Designing a nanobody against a Streptomyces polyketide cyclase

This site on a Streptomyces polyketide cyclase poses a problem of mixed chemistry. Aromatic rings and methionines lie among histidines and charged groups, so a binder must cover greasy surface without leaving buried polar atoms unpaired. All structures and binding outcomes here are computed predictions, not measurements.

Target sequence: MTSTTGEAVVAVSRRIKAPTVDIFRILADPGQHPDFDGSGMLRGGISGVLVSGVGDVFVMRMHYEHYGDYEMNNHVVEYEPDRRIGWEPRPGRGHPDATASGAAWGHRWIFDLLSDGSGATVVTEIFGGSRMPEDKRAQVDSVCAWWQKQMASTLKRLAELCGAR

Starting nanobody: QVQLQESGGGLVQAGGSLRLSCTASGRSISDYDMGWFRQAPGKEREFVATVSRSGSSTDYADSVKGRFTISRDNAKNTVYLQMNSLKPEDTAVYYCAALKFRSRFFGPPDVYWGQGTQVTVSS

A model of the two together, with the target as the first chain:
């Protein structure tokens, strides 16, 4: 089971033929996120700042047709080198919701890395929606199969990025 | 904001066929993955089928695979569900959905639902 009913916690895993250190280096580098996200909306991290710990905020430059250019402020909430990294996205400069309550969002993205002892890593991508309002949690739960497929596509792109090295 | 309206539901005998349509207004469906979901009385809404924005990828629940076909016509701003070999357990309200995953940095998926259309399959 990769989802907890009513909690909007959705996880997908993929075995990637790369060591944890190589995968973590990509995840901790916001400049590389556009290379595996796949949405076409990410323009890259500002100033090339690498994530180094809980409490860091990395800014992602974004583009969406209806908003134009804007930023997301991603607050790092989990950081264990070569093992686990996670952040809570919040609207930033130029986003129409930048003055709105952050409570309406409340979700987190987490990547967990587990070495399998063979030079490969089982990577688990987690959408943590348990802090979202109940109606938004219920919506994620109802489309869970579709949502997991979108999340799995991200891991496929991450694996391709690792393989090109 | 996209608005969705289903049609084509009704009463049909087991083994029969129906075609559901879902017409969008306000926005083009070309920007969305489209899906069909259903809800039987006393049960939670369940996934039936999806088709990607380009039409190149489709997915089906195991219970309908081989019997149902989802398709889209972006020029008519319409998505279809062809339902063949219908069984009484297919009885439900069928909902059209427009689905958009913008980015993992942007929030939960945007999901827009239609009003639903009743399908009743008699034995």
């Amino acid at each position: 089971m990769t989802s907890t009913t009513g909690e909007a916690v959705v996880a997908v895993s993929r075995r990637i033929k790369a060591p944890t250190v190589d995968i973590f280096r990509i995840l901790a580098d916001p400049g590389q996120h556009p290379d595996f996200d796949g949405s076409g909306m990410l323009r890259g991290g500002i100033s090339g700042v690498l994530v180094s710990g809980v409490g860091d905020v990395f800014v992602m430059r974004m583009h969406y047709e209806h908003y134009g250019d804007y930023e997301m402020n991603n607050h790092v909430v989990e950081y264990e080198p070569d093992r686990r990294i996670g952040w809570e996205p919040r609207p930033g400069r130029g986003h129409p919701d930048a003055t709105a309550s952050g409570a309406a969002w409340g979700h987190r993205w987490i990547f967990d890395l587990l070495s399998d002892g063979s030079g490969a890593t089982v990577v688990t991508e987690i959408f943590g929606g348990s802090r979202m309002p109940e109606d938004k949690r219920a919506q994620v739960d109802s489309v869970c199969a579709w949502w997991q497929k979108q999340m799995a596509s991200t891991l496929k792109r991450l694996a391709e990025l690792c393989g090109a090295r | 904001q996209v608005q969705l309206q289903e049609s084509g539901g009704g009463l049909v005998q087991a083994g029969g066929s129906l075609r559901l349509s879902c017409t969008a207004s306000g926005r083009s469906i070309s920007d969305y993955d489209m899906g069909w979901f259903r809800q039987a009385p006393g049960k939670e809404r369940e996934f039936v089928a999806t088709v990607s924005r380009s039409g190149s990828s489709t997915d089906y629940a195991d219970s309908v695979k081989g019997r149902f076909t989802i398709s889209r016509d972006n020029a008519k701003n319409t998505v279809y569900l062809q339902m063949n070999s219908l069984k009484p357990e297919d009885t439900a309200v069928y909902y059209c959905a427009a689905l958009k995953f913008r980015s993992r940095f942007f929030g939960p998926p945007d999901v827009y639902w239609g009003q639903g259309t009743q399908v009743t399959v008699s034995s």

Numbering runs sequentially along each chain, without an antibody scheme, and residues belong to the binder unless assigned to the target. Each trial is compared with the parent sequence, the best design up to that point.

1. Are glycine in place of Ser56 and proline in place of Phe101 likely to hurt the interaction? Result: No, predicted binding stays about the same, and the parent sequence is kept. Position 56, in CDR2, has no stable contact either way. In CDR3, Phe101 lies against target Trp146, Trp147 and Gln150, while proline only grazes that first tryptophan, suggesting that the phenyl ring is dispensable.

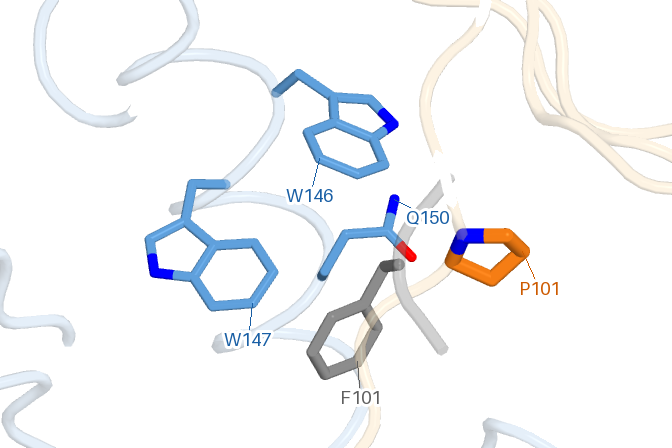
Proline (orange, new) in place of Phe101 (gray, old), with target Trp146, Trp147 and Gln150 (blue). Each close-up shows one of several predicted models, with close polar atoms joined by dashes; some don't hold up in repeat predictions, and the text doesn't count them.

2. Do aspartate in place of Phe101 and tyrosine in place of Phe106 leave affinity unchanged? Result: No, predicted affinity increases, and both mutations carry forward. Asp101 retains contact with target Trp146 and Trp147. The ring at CDR3 position 106 leaves target Tyr67 and His95 for a pocket including Leu42, Phe58, Met60, Met62 and Met72, and hydrogen-bonds to target His33. Tyrosine plausibly suits this greasy pocket with its polar partner, though either mutation could contribute.

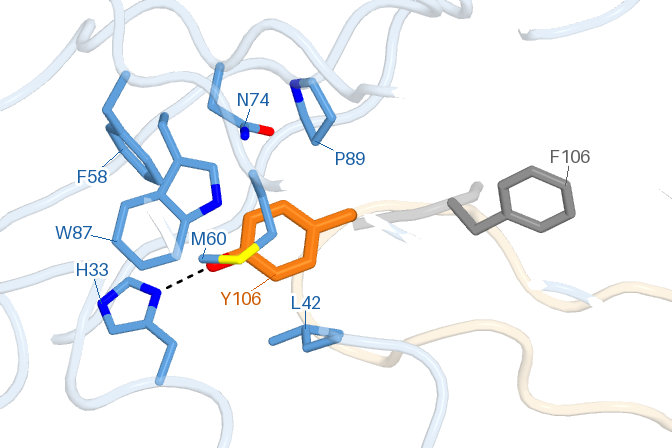
Tyrosine in place of Phe106, with target His33, Leu42, Phe58 and Met60.

3. Weaker or stronger: the binder with lysine in place of Tyr32? Result: Far weaker, as modelled. This CDR1 tyrosine only brushes target Tyr64 and His66, yet the variant cannot be placed reliably on the target. Such light contacts do not explain the loss.

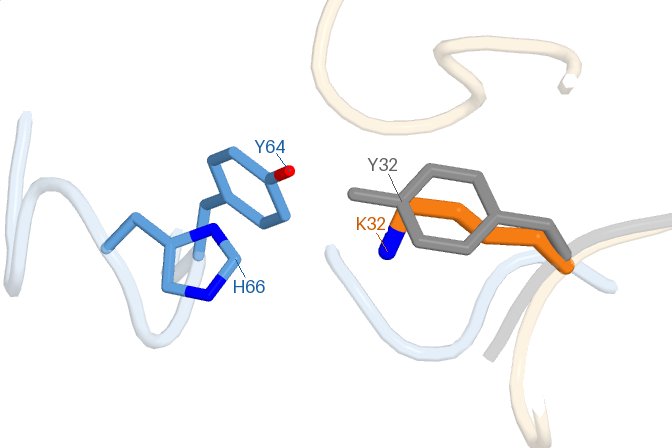
Lysine in place of Tyr32, overlaid on the parent's pose, with target Tyr64 and His66.

4. What is the binding outcome of aspartate in place of Lys100, asparagine in place of Ser103 and leucine in place of Phe105, all in CDR3? Result: A predicted reduction. Asp100 gains a hydrogen bond to target Tyr64, but position 103 loses its bond to target Asp37. Leucine keeps the backbone hydrogen bonds while giving up packing against target Trp87 and Thr154. No single mutation can be blamed.

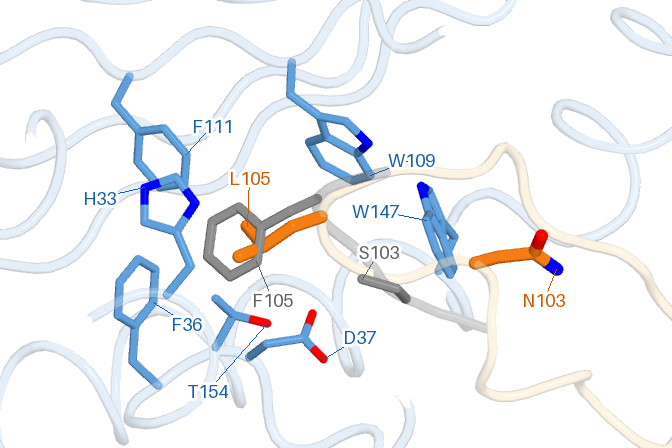
Leucine in place of Phe105 and asparagine in place of Ser103, with target His33, Phe36, Asp37 and Trp109.

5. Are leucine in place of Tyr106, asparagine in place of Gly107 and tyrosine in place of Val111 likely to hurt? Result: Yes, predicted binding falls sharply. The parent's Tyr106 fills its pocket, Gly107 skims nearby target rings, and Val111 meets target Gln139 and Val143. The variant has no dependable modelled position, so the cause remains unclear.

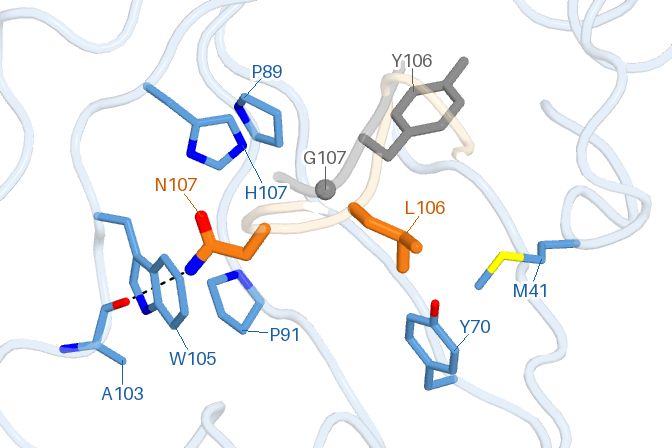
Leucine in place of Tyr106 and asparagine in place of Gly107, with target Tyr70, Trp105 and His107.

6. Do aspartate in place of Lys100 and tyrosine in place of Arg102 leave affinity intact? Result: Yes, predicted affinity is about the same, and the parent sequence stays. Asp100 adds a hydrogen bond to target Tyr64. Position 102 still touches target Met41 but trades its bond to target Tyr67 for packing against Tyr64. Gains and losses may cancel.

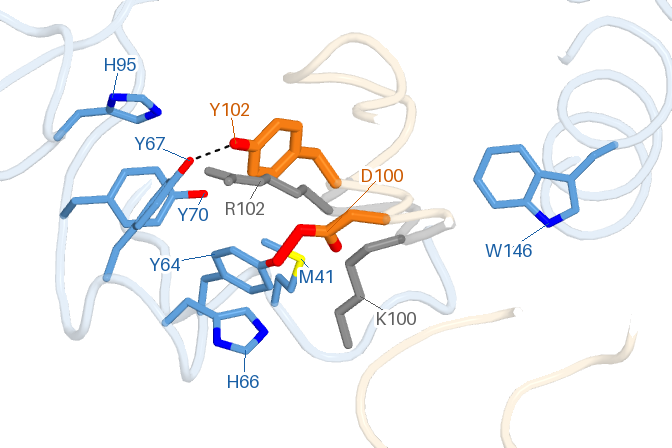
Tyrosine in place of Arg102 and aspartate in place of Lys100, with target Met41, Tyr64 and Tyr67.

7. Weaker or stronger: the binder with tyrosine in place of Arg102, asparagine in place of Ser103 and leucine in place of Phe105? Result: Stronger in the prediction, and all three carry forward. Tyr102 preserves arginine's contacts with target Met41 and Tyr67 and adds target Tyr64. Asn103 exchanges serine's bond to target Asp37 for contact with target Leu42. Leu105 sits against target His33 and Phe36, while Tyr106 now reaches target Trp87 and Pro89, perhaps using room that the smaller leucine frees.

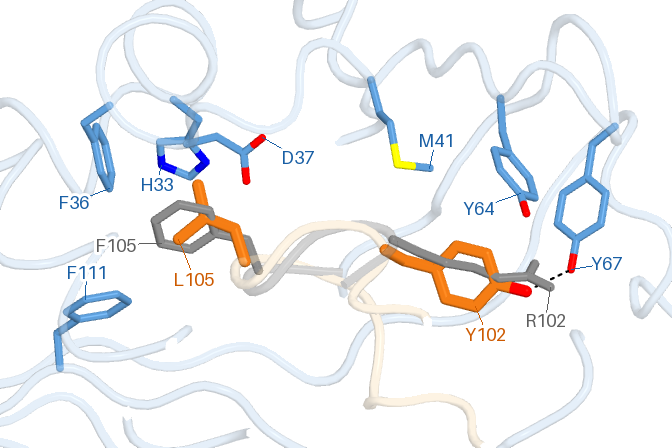
Leucine in place of Phe105 and tyrosine in place of Arg102, with target His33, Phe36, Tyr64 and Tyr67.

8. What is the binding outcome of glycine in place of Arg27, asparagine in place of Asp31 and tyrosine in place of Pro108? Result: A computed reduction. Both CDR1 positions lose hydrogen bonds to target His66, although the like-charge pairing of Asp31 with target Glu65 also disappears. Tyr108 keeps proline's partners and adds target Lys136. The lost bonds or an altered CDR3 shape could be responsible.

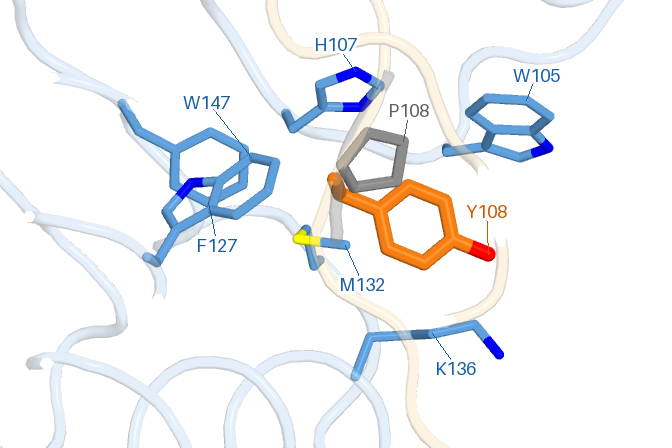
Tyrosine in place of Pro108, with target Trp105, Phe127, Met132 and Lys136.

9. Is valine in place of Pro109 likely to hurt the interaction? Result: Yes, the predicted loss is large. Valine still meets target Val140 and Trp147 but loses target Phe127, and Asp33 loses its hydrogen bond to target Trp146. Proline's ring restricts the backbone and may hold CDR3 in a shape that fits.

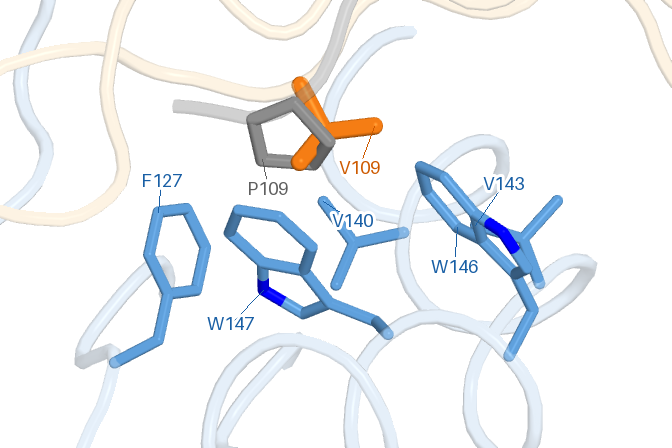
Valine in place of Pro109, with target Phe127, Val140 and Trp147.

10. Does aspartate in place of Lys100 leave affinity unchanged? Result: No, predicted affinity rises, and the mutation carries forward. A hydrogen bond to target Tyr64 replaces lysine's packing, while Tyr102 and Asn103 gain bonds to target His95 and Tyr70, respectively. Aspartate brings no net gain in the combinations of trials 4 and 6, so its neighbours probably matter. This design differs from the trial 4 variant only by Tyr102, which shows that ring's value in this setting.

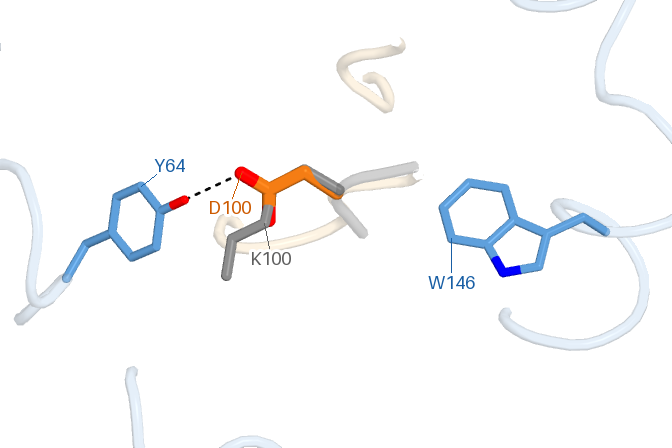
Aspartate in place of Lys100, with target Tyr64 and Trp146.

11. Weaker or stronger: the binder with methionine in place of Asp101? Result: Weaker, as modelled. Aspartate rests against target Trp146 and Trp147, whereas methionine makes only glancing contacts. A longer, flexible chain may fit poorly, though lost packing is an incomplete explanation, since proline's light contact is tolerated in trial 1.

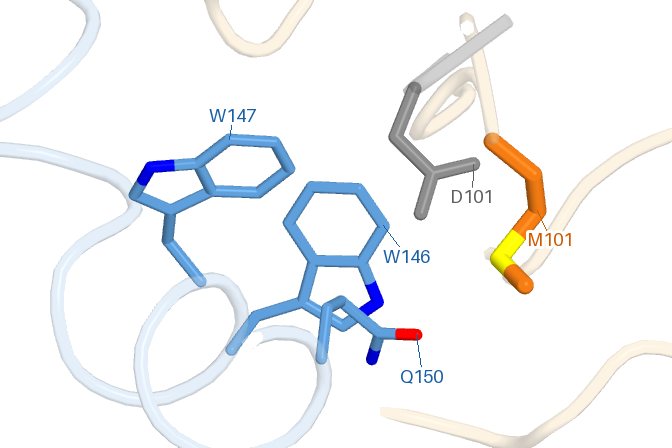
Methionine in place of Asp101, with target Trp146, Trp147 and Gln150.

12. What is the binding outcome of arginine in place of Pro109? Result: A large predicted reduction. Proline nests among target Phe127, Val140, Trp146 and Trp147, while arginine merely brushes target Trp105 and Gln139. A long, charged side chain probably cannot settle in this nonpolar recess.

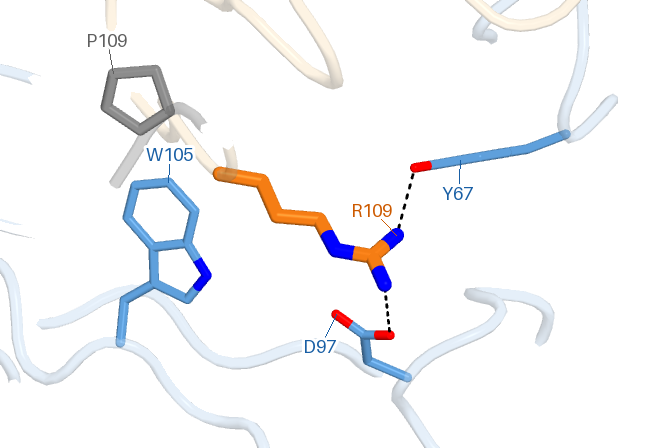
Arginine in place of Pro109, with the parent overlaid on the new pose beside target Tyr67, Asp97 and Trp105.

13. Is isoleucine in place of Pro109 likely to hurt? Result: Yes, predicted binding is far weaker. Isoleucine retains most of proline's partners and adds target Val143 but, like valine, misses target Phe127. Together, the substitutions suggest that proline's shape and backbone constraint matter beyond hydrophobicity.

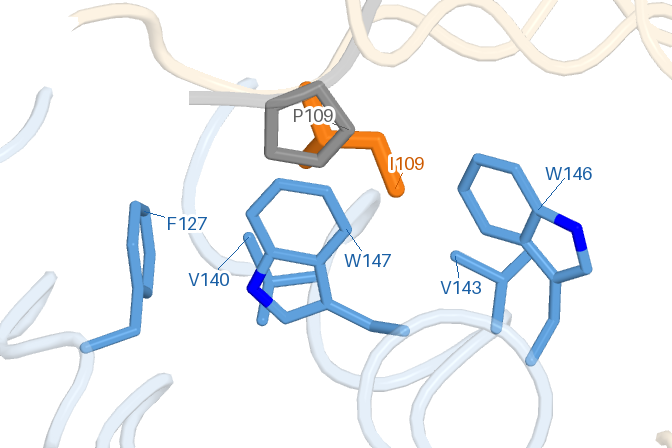
Isoleucine in place of Pro109, with target Phe127, Val140, Val143 and Trp147.

14. Does glutamine in place of Gly107 leave affinity intact? Result: No, predicted affinity drops steeply. Glutamine reaches target Tyr70, Met72 and Trp105, but the backbone bond to target Trp109 disappears, and Asp33 and Asp101 lose hold of target Trp146. Accommodating a side chain here seems to shift the binder.

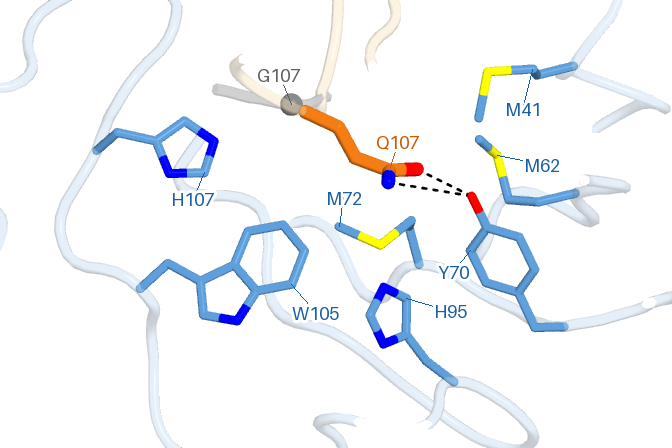
Glutamine in place of Gly107, with target Tyr70, Met72 and Trp105.

15. Weaker or stronger: the binder with tyrosine in place of Asp59, phenylalanine in place of Arg104 and tyrosine in place of Asp110? Result: Far weaker in the prediction. The mutations remove salt bridges to target Lys149, Asp37 and Lys136, respectively. New packing by Phe104 against target Trp109 and Trp147 apparently cannot compensate, although the cost of each bridge is unknown.

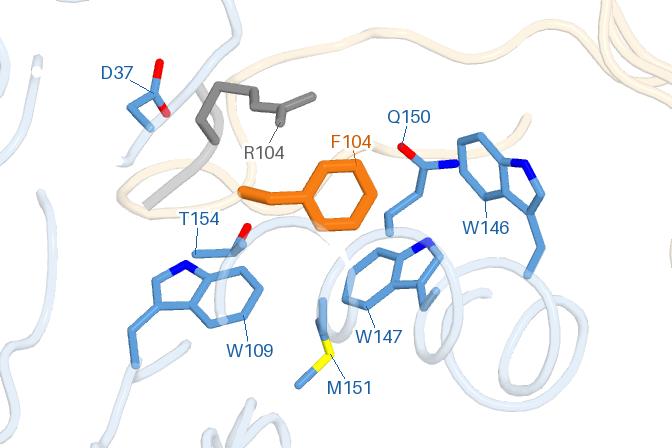
Phenylalanine in place of Arg104, with target Asp37, Trp109 and Trp147.

16. What is the binding outcome of isoleucine in place of Leu99, leucine in place of Gly107 and phenylalanine in place of Val111? Result: A predicted reduction. Position 99 loses target Val143, while Phe111 adds target Trp146. Leu107 meets target Met72 and Trp105 but forfeits the backbone bond to target Trp109. This echoes glutamine, though the accompanying mutations obscure its share.

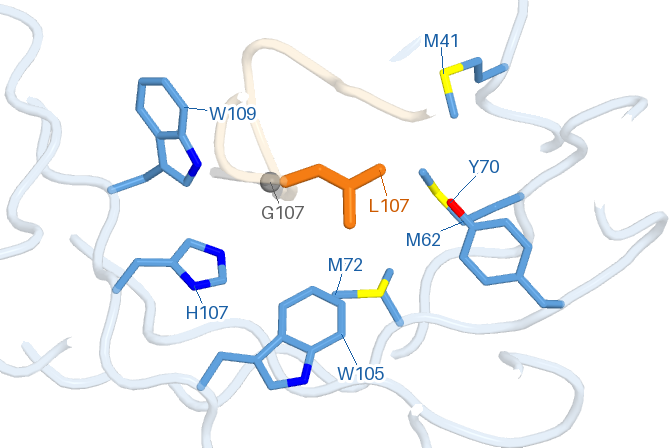
Leucine in place of Gly107, with target Met72, Trp105 and Trp109.

17. Are leucine in place of Asp101 and glutamate in place of Tyr106 likely to hurt? Result: Yes, a large loss is predicted. Leu101 swaps target Trp147 for Gln150. Glu106 hydrogen-bonds to target Asn74 but loses the bond to target His33 and much of the ring's packing. Burying a charge among the target's methionines is probably costly, though both mutations may contribute.

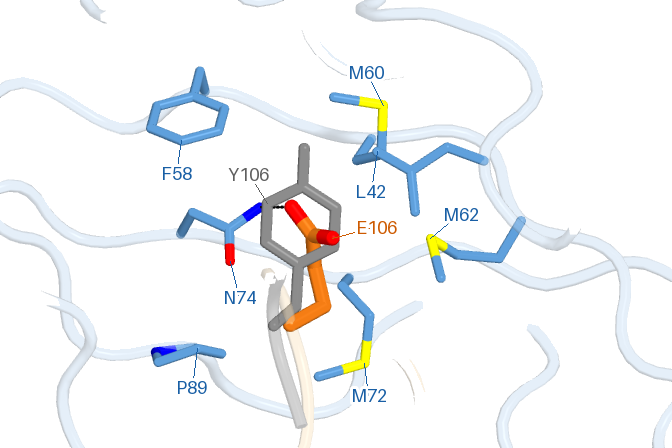
Glutamate in place of Tyr106, with target Met60, Met62, Met72 and Asn74.

The best design comes from trial 10 and is predicted to bind far better than the start. It carries Asp100, Asp101, Tyr102, Asn103, Leu105 and Tyr106.

Final sequence: QVQLQESGGGLVQAGGSLRLSCTASGRSISDYDMGWFRQAPGKEREFVATVSRSGSSTDYADSVKGRFTISRDNAKNTVYLQMNSLKPEDTAVYYCAALDDYNRLYGPPDVYWGQGTQVTVSS

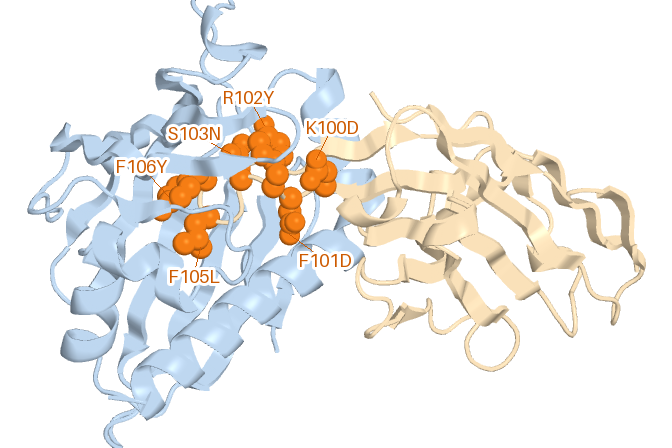
The final complex, with the target pale blue, the binder pale orange and side chains that differ from the start as orange spheres.

The predictions favor an interface carried by CDR3. They prefer tyrosine at 106, which joins hydrophobic packing to a hydrogen bond with target His33, with leucine beside it at 105. Asp100, Tyr102 and Asn103 appear to work together against the target's tyrosines, and aspartate fares better than methionine at 101. They also favor keeping Gly107, Pro109, the CDR1 residue Tyr32 and, as a group, the charges of Asp59, Arg104 and Asp110. They argue against adding a side chain at 107, replacing Pro109 even with another hydrophobic residue, burying a charge at 106, or trading the salt bridges for aromatic bulk.